# A minibinder against a *Peribacillus* post-transcriptional regulator, one question at a time

Target, a post-transcriptional regulator from *Peribacillus* (possibly one domain of it): MGNSHQFDEFKQSVMPALQSKREEFVLYGYGEVKEQDIWHYLQKKKWKKHQGSPLLHNIVNDILRLNVSEYIHFATIEAFKASSNGLNGPDSYKDLLG

Starting binder, an 84-residue minibinder: MSEERLERILKRFLKRLRHLPGGKEAAHEFLDEFEAEIAEELEEEAEPSRPEDYEKDIEEFLEKYKEARKRILRRLADVEKRNQ

Backbone model:
């Protein structure tokens, strides 16, 4: 799919940075966002086009520089896409007009 | 990875905490700046001349970062209490 095992092997090593970023989401009022959600976002936005082996400090920096508002915007768009795909009828029609 | 660089950043930010106003916005901005400084330092030092030591150094750095962050968060909580 879009996930890489080599990135997953680094996830535990960078967990302190992921935990720190998640706590930042809590401060913004998005306590439902978890470390795994942040990890998936990075895989989809930052690391999907990467070729070659990732360097550990690059992963840490991507986590630290992750902007909360930018993540929420991305998640909102993904939710709209899921609603369109999951519903084929009047309810999806309302989302398309919005 | 340079423990000295992390400690310099931490000392600078702990000094700033003495004058930080309370509130969620100030705390957010402070943490974002702290994390950005850490990221810049990592990027500047991150030329791996010895790959085996490189990963170990980053993992040790992250443990020190975790401790530094706990000190920052404790002080932010203290600032919030003072400004109530």
């Amino acid at each position: 799919m879009g996930n890489s095992h080599q990135f997953d092997e680094f996830k535990q090593s960078v967990m302190p940075a992921l935990q720190s970023k998640r706590e930042e989401f809590v401060l913004y009022g998005y306590g439902e966002v978890k470390e795994q959600d942040i990890w998936h976002y990075l895989q989809k936005k930052k690391w999907k086009k990467h070729q070659g082996s990732p360097l550990l400090h690059n992963i840490v920096n991507d986590i630290l520089r992750l902007n909360v508002s930018e993540y929420i915007h991305f998640a909102t768009i993904e939710a709209f896409k899921a609603s369109s795909n999951g519903l084929n009828g009047p309810d999806s029609y309302k989302d398309l007009l919005g | 990875m340079s423990e000295e660089r992390l400690e310099r950043i931490l000392k600078r930010f702990l000094k700033r905490l003495r004058h930080l106003p309370g509130g969620k916005e100030a705390a957010h901005e402070f943490l974002d700046e702290f994390e950005a400084e850490i990221a810049e330092e990592l990027e500047e030092e991150a030329e791996p001349s010895r790959p085996e030591d490189y990963e170990k150094d980053i993992e040790e750095f992250l443990e020190k970062y975790k401790e530094a962050r706990k000190r920052i968060l404790r002080r932010l909580a203290d600032v919030e209490k003072r400004n109530q």

Where do these two chains meet? On the target, the site is mostly helical. One stretch runs from Phe10 to Lys21, another covers Glu23 to Tyr28, and a third runs from Leu56 to Val68. Greasy residues such as Val14, Leu27, Val60 and Leu64 sit among charged ones: Lys21, Glu23, Glu24 and Arg65.

The binder answers with its helices 2 and 3. In the starting model, binder Leu42 and Leu62 cover target Val60, binder Tyr54 holds target Leu56 and His57, and binder Arg69 reaches target Ser20. All structures and outcomes here are computed, not measured.

Each variant below is compared with the parent sequence, meaning the best design up to that point.

## 1. E43Y with K66L

Quick question: do E43Y, on helix 2, and K66L, on helix 3, make the binder bind the target better?

Result: Yes, predicted binding goes up, and this pair becomes the parent sequence. Binder Glu43 had a salt bridge with target Arg65; Tyr43 instead packs on target His57 and hydrogen-bonds to Asn61. Binder Lys66 lay against target Pro16, and Leu66 covers both Pro16 and Ala17. A likely reason is that uncharged, larger or greasier side chains suit these surfaces, though the pair cannot be split.

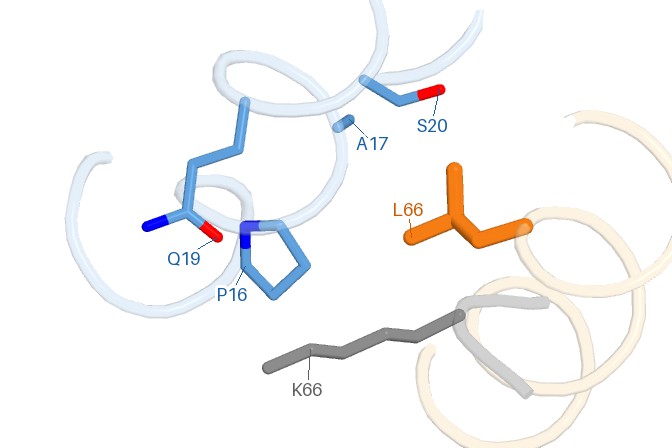
Close-up of K66L, with the old side chain gray, the new one orange, and target residues Pro16, Ala17, Gln19 and Ser20 blue. In every panel, a dashed line is a polar contact in that particular model; some don't hold up in repeat predictions, and the text doesn't count them.

## 2. Y54T with A77I

Are Y54T and A77I, both on helix 3, expected to increase the affinity of the binder for the target?

Result: No; a large decrease is predicted. Binder Tyr54 packs on target Leu56 and His57 and hydrogen-bonds to both, while binder Ala77 only grazes target Leu27. The model offers no trustworthy placement for the variant, so its new contacts are unknown. Threonine is much smaller than tyrosine and has no ring, which may leave target His57 poorly covered. The parent sequence stays.

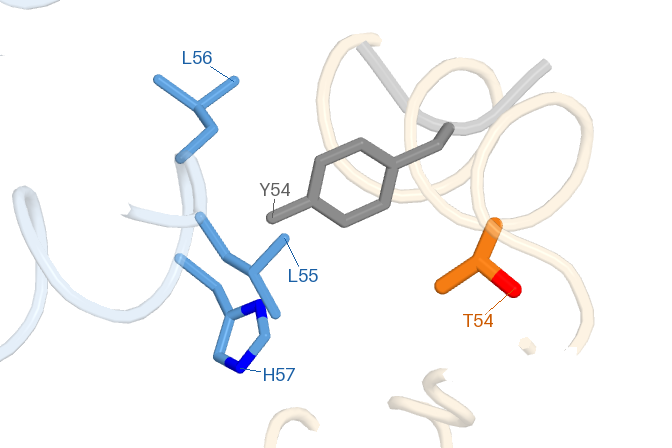
Close-up of Y54T beside target residues Leu55, Leu56 and His57.

## 3. L31A, A36V and L62R

Here is a statement: L31A and A36V on helix 2, together with L62R on helix 3, would impair recognition of the target. True?

Result: True, predicted recognition is strongly impaired, and the parent sequence is kept. Binder Leu31 packs on target Glu24, Ala36 sits at the edge of contact with Arg65, and Leu62 packs on Val60. The variant's own pose is too uncertain to read. Placing a charged arginine where leucine meets target Val60 is a plausible cause, but three replacements came together.

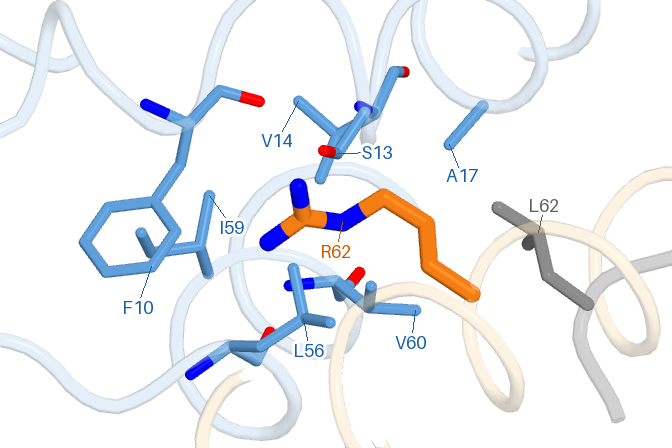
Close-up of L62R, laid onto the earlier design's pose, with target residues Phe10, Ser13, Val14, Ala17, Leu56, Ile59 and Val60.

## 4. A27L, A36P and L62I

I'm tempted to drop A27L and A36P, on helix 2, and L62I, on helix 3, from the panel. Would that mean missing a better binder?

Result: No, drop it; predicted binding declines sharply and the parent sequence stands. Binder Ala27 and Ala36 make only slight contact, with target Tyr28 and Arg65, while Leu62 packs on Val60. No reliable arrangement emerges for the variant. Proline tends to disrupt a helix, so A36P is a reasonable suspect, but nothing here isolates it.

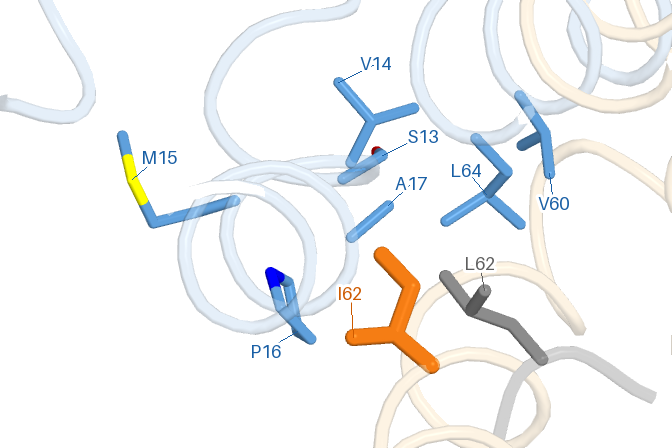
Close-up of L62I, laid onto the earlier design's pose, with target residues Ser13, Val14, Met15, Pro16, Ala17, Val60 and Leu64.

## 5. D32E with Y54W

Do D32E, on helix 2, and Y54W, on helix 3, make this binder stickier to the target?

Result: No, it is predicted to be far less sticky, and the parent sequence remains. Binder Asp32 forms a salt bridge with target Arg65, and glutamate would keep that charge. Binder Tyr54 packs on and hydrogen-bonds to target Leu56 and His57. Tryptophan is aromatic too, but bulkier and without the hydroxyl, which may fit less well. The variant's contacts cannot be modelled with confidence, so this stays a guess.

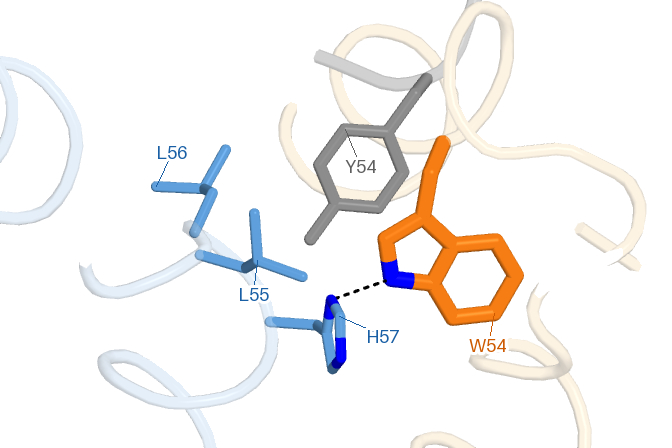
Close-up of Y54W beside target residues Leu55, Leu56 and His57.

## 6. L66F with L73M

Should I expect L66F and L73M, both on helix 3, to leave binding to the target intact, or change it?

Result: Change it, much for the worse, by prediction; the parent sequence holds. Binder Leu66 packs on target Pro16 and Ala17, and Leu73 on Glu24. Both replacements are still hydrophobic, so lost greasiness is not the obvious answer. Phenylalanine's extra bulk may be a problem, but the variant has no dependable pose to show it.

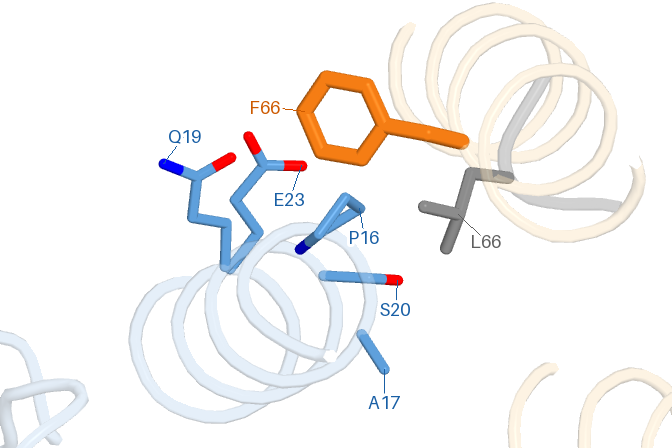
Close-up of L66F beside target residues Pro16, Ala17, Gln19, Ser20 and Glu23.

## 7. R75V

Quick question: does R75V, on helix 3, make the binder bind the target better?

Result: No, it is predicted to bind worse, so the parent sequence is unchanged. Neither binder Arg75 nor Val75 holds a steady contact with the target. The visible losses lie elsewhere: binder Lys24 lets go of target Tyr28, and binder Glu35 of Arg65. Why a replacement outside the interface should do this, the contacts don't explain.

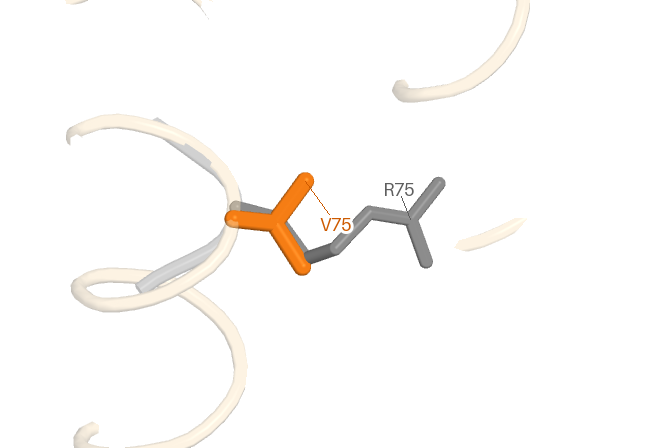
Close-up of R75V, with no target residue close enough to be drawn.

## 8. H28M with A77K

Are H28M, on helix 2, and A77K, on helix 3, expected to increase the affinity of the binder for the target?

Result: No; a decrease is predicted, and the parent sequence stays. Binder His28 packs on target Tyr28 and adds a hydrogen bond from its backbone; Met28 keeps only the packing. Lys77 now packs on target Leu27, which Ala77 merely grazed. Elsewhere, binder Leu73 loses target Glu24 and Leu66 loses Ala17. One possible reason is that a charged lysine suits greasy Leu27 poorly, but the pair hides each share.

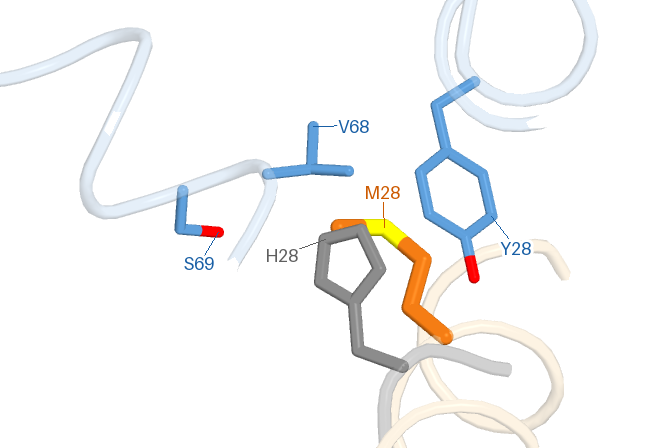
Close-up of H28M beside target residues Tyr28, Val68 and Ser69.

## 9. I58V with L62Y

Here is a statement: I58V and L62Y, both on helix 3, would impair recognition of the target. True?

Result: True, recognition is predicted to be impaired, and the parent sequence is retained. Binder Ile58 packs on target Leu56 and His57, while the smaller Val58 keeps only Leu56. Tyr62 still packs on target Val60, as Leu62 did, but binder Leu42 loses both Val60 and Asn61. Perhaps the larger tyrosine crowds this greasy patch; the two replacements remain unseparated here.

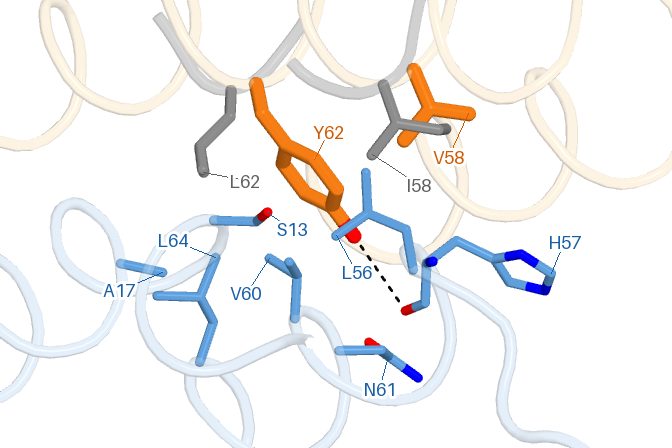
Close-up of L62Y and I58V with target residues Ser13, Ala17, Leu56, His57, Val60, Asn61 and Leu64.

## 10. H28Q

I'm tempted to drop H28Q, on helix 2, from the panel. Would that mean missing a better binder?

Result: Yes, keep it; it is predicted to bind better and becomes the parent sequence. Gln28 still packs on target Tyr28, though the backbone hydrogen bond that accompanied His28 is gone. Across the interface, binder Tyr43 gains a hydrogen bond to target Asn58. With one bond lost and another gained, the contacts give no clear reason for the improvement.

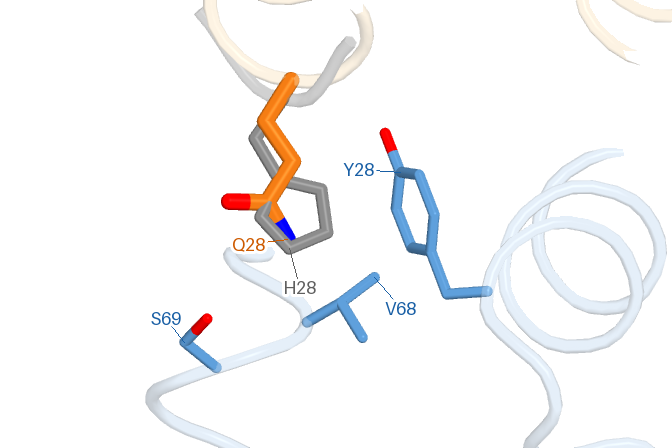
Close-up of H28Q beside target residues Tyr28, Val68 and Ser69.

## 11. Y43I with R69F

Do Y43I, on helix 2, and R69F, on helix 3, make this binder stickier to the target?

Result: No, far less sticky by prediction, and the parent sequence carries on. Binder Tyr43 packs on target His57 and Asn61 and hydrogen-bonds to Asn58. Binder Arg69 hydrogen-bonds to target Ser20 and forms a salt bridge with Glu24, despite sitting near the like-charged Lys21. Neither isoleucine nor phenylalanine has a side chain that can make such polar contacts, a likely cost. The variant's pose is unresolved, and the blame is shared.

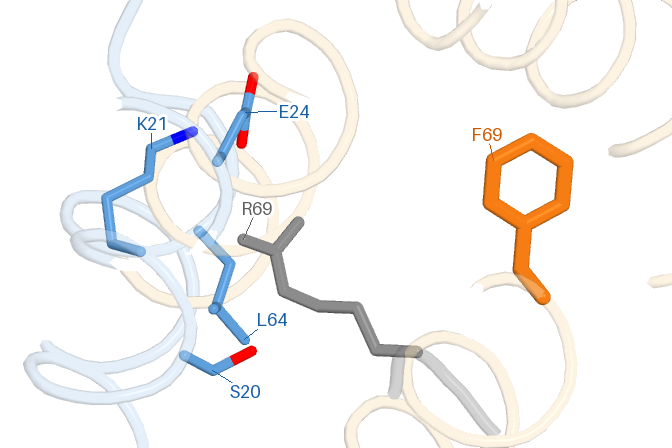
Close-up of R69F, laid onto the earlier design's pose, with target residues Ser20, Lys21, Glu24 and Leu64.

## 12. L73M

Should I expect L73M, on helix 3, to leave binding to the target intact, or change it?

Result: Change it, for the worse and by a wide margin, according to the model. The parent sequence stays. Yet Met73 keeps Leu73's packing on target Glu23 and Glu24 and even adds Leu27. Elsewhere, binder Tyr43 loses its hydrogen bond to target Asn58, and binder Asp32 and Glu35 come close to the like-charged Glu24. These shifts do not plainly account for so large a drop.

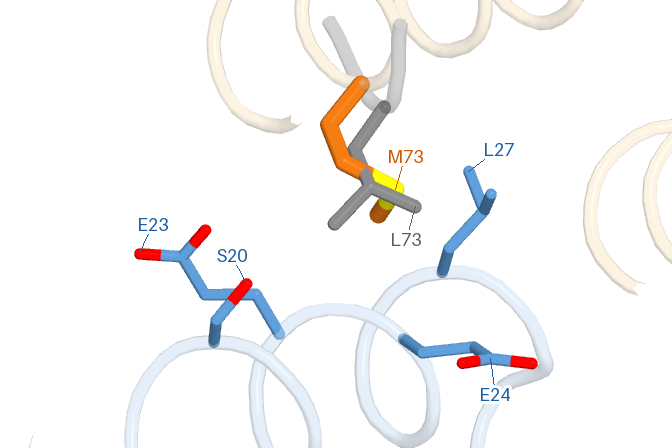
Close-up of L73M beside target residues Ser20, Glu23, Glu24 and Leu27.

## 13. I58V

Quick question: does I58V alone, on helix 3, make the binder bind the target better?

Result: No, predicted binding stays about the same, and the parent sequence is not replaced. Val58 packs on target Leu56 and His57 just as Ile58 does. The two side chains differ by one carbon and are both greasy, which probably explains the tolerance. Binder Tyr43 does lose its hydrogen bond to target Asn58, so that loss need not be costly.

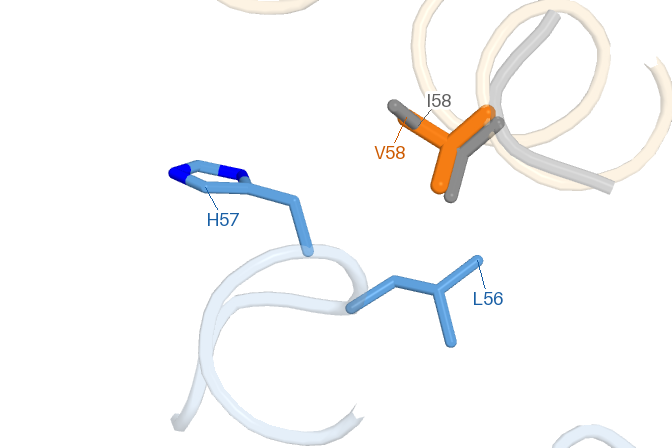
Close-up of I58V beside target residues Leu56 and His57.

## 14. E35T, R69S and K70R

Are E35T, on helix 2, and R69S and K70R, on helix 3, expected to increase the affinity of the binder for the target?

Result: Yes, an increase is predicted, and the trio enters the parent sequence. Binder Glu35 only skimmed target Leu64 and Arg65; Thr35 packs on Leu64 and hydrogen-bonds to its backbone. Ser69 keeps a hydrogen bond to target Ser20 but gives up Arg69's salt bridge with Glu24. Arg70 forms a new one with Glu23, where Lys70 had no steady contact. That charge pairing may help, but the three cannot be ranked.

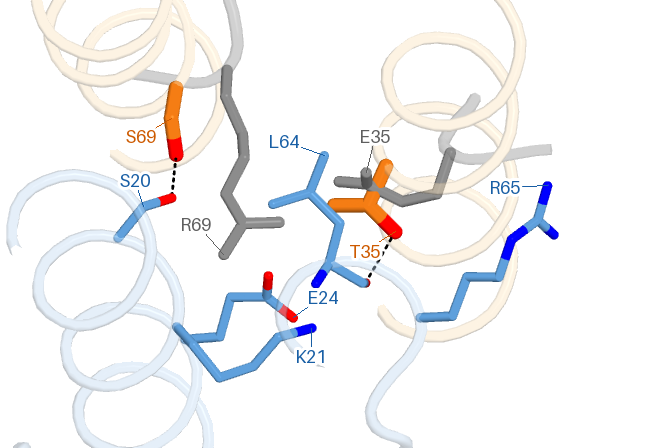
Close-up of R69S and E35T with target residues Ser20, Lys21, Glu24, Leu64 and Arg65.

## 15. L42K

Here is a statement: L42K, on helix 2, would impair recognition of the target. True?

Result: True, predicted recognition is badly impaired, and the parent sequence stays. Binder Leu42 packs on target His57 and Val60. Lysine brings a positive charge to a spot that offers greasy contact, the likely reason for the loss. The variant gives no pose firm enough to confirm it.

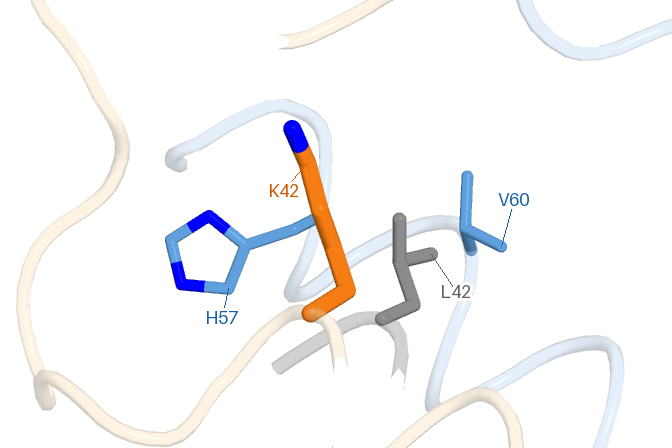
Close-up of L42K, laid onto the earlier design's pose, with target residues His57 and Val60.

## 16. Y65R

I'm tempted to drop Y65R, on helix 3, from the panel. Would that mean missing a better binder?

Result: No, drop it; predicted binding falls steeply, and the parent sequence remains. Binder Tyr65 does two jobs, packing on target Ser20 and Leu64 and hydrogen-bonding to Ser20. Arginine can hydrogen-bond too, but it swaps an aromatic ring for a charge, probably a poor match for Leu64. Its actual position cannot be modelled reliably.

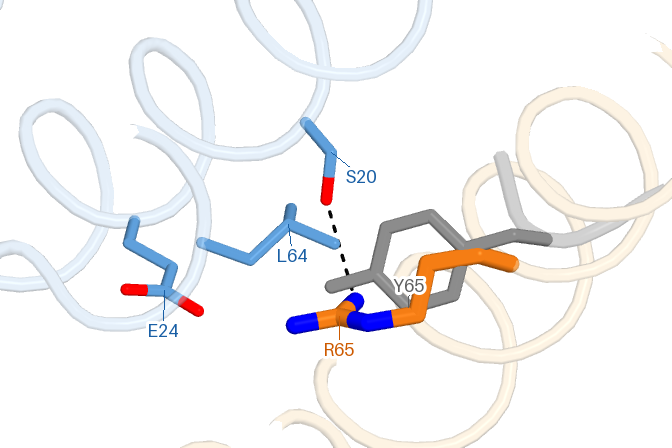
Close-up of Y65R beside target residues Ser20, Glu24 and Leu64.

## 17. K24I

Does K24I, on helix 2, make this binder stickier to the target?

Result: Yes, stickier by prediction, and it is carried forward. Both Lys24 and Ile24 pack on target Tyr28, but isoleucine does so without a charge, which probably suits the aromatic ring better. Binder Glu47 gains a hydrogen bond to target His57, while binder Tyr54 gives up its packing on Leu56 and its bond to the His57 backbone.

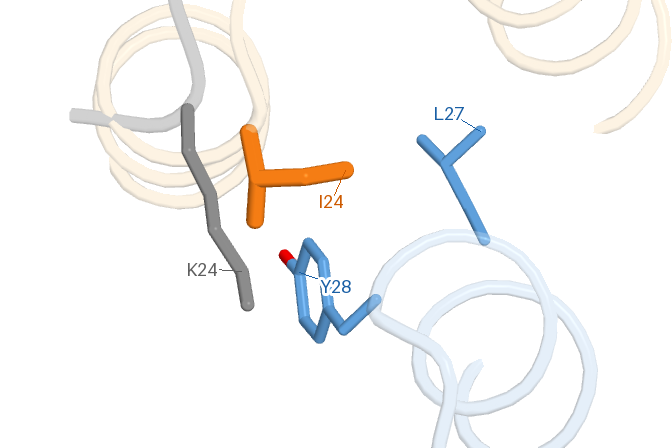
Close-up of K24I beside target residues Leu27 and Tyr28.

## What this target wants from a binder

The best design overall is the last parent sequence, which combines K24I, H28Q, E35T, E43Y, K66L, R69S and K70R. It is predicted to bind far better than the starting binder.

Final design: MSEERLERILKRFLKRLRHLPGGIEAAQEFLDEFTAEIAEELYEEAEPSRPEDYEKDIEEFLEKYLEASRRILRRLADVEKRNQ

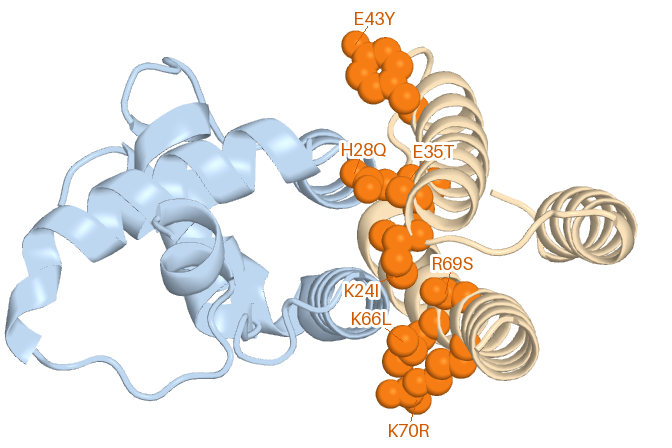
The whole final complex, with the target pale blue, the binder pale orange, and side chains that differ from the start as orange spheres.

So what do the predictions favor? First, a greasy core. Binder Leu42 and Leu62 meet target Val60, and lysine at 42 is strongly disfavored. Arginine, isoleucine and tyrosine at 62 all appear in weaker variants, though always with other replacements. Position 58 accepts isoleucine or valine. Leucine is favored at 73, where methionine fares far worse for reasons the contacts don't show, and leucine at 66 belongs to an improved pair.

Second, aromatic side chains that can also hydrogen-bond. Tyr65 suits target Ser20 and Leu64, and arginine there is a poor swap. Tyr54 and Tyr43 face target His57; their replacements look bad, but only in company.

Third, fitting edges. Against target Tyr28, isoleucine at 24 and glutamine at 28 are favored. Near target Leu64, Ser20 and Glu23, the trio Thr35, Ser69 and Arg70 works as a set, its shares unknown.

What is best avoided? Charge against the greasy core and, more tentatively, proline within helix 2. Even positions off the interface deserve care, as R75V suggests.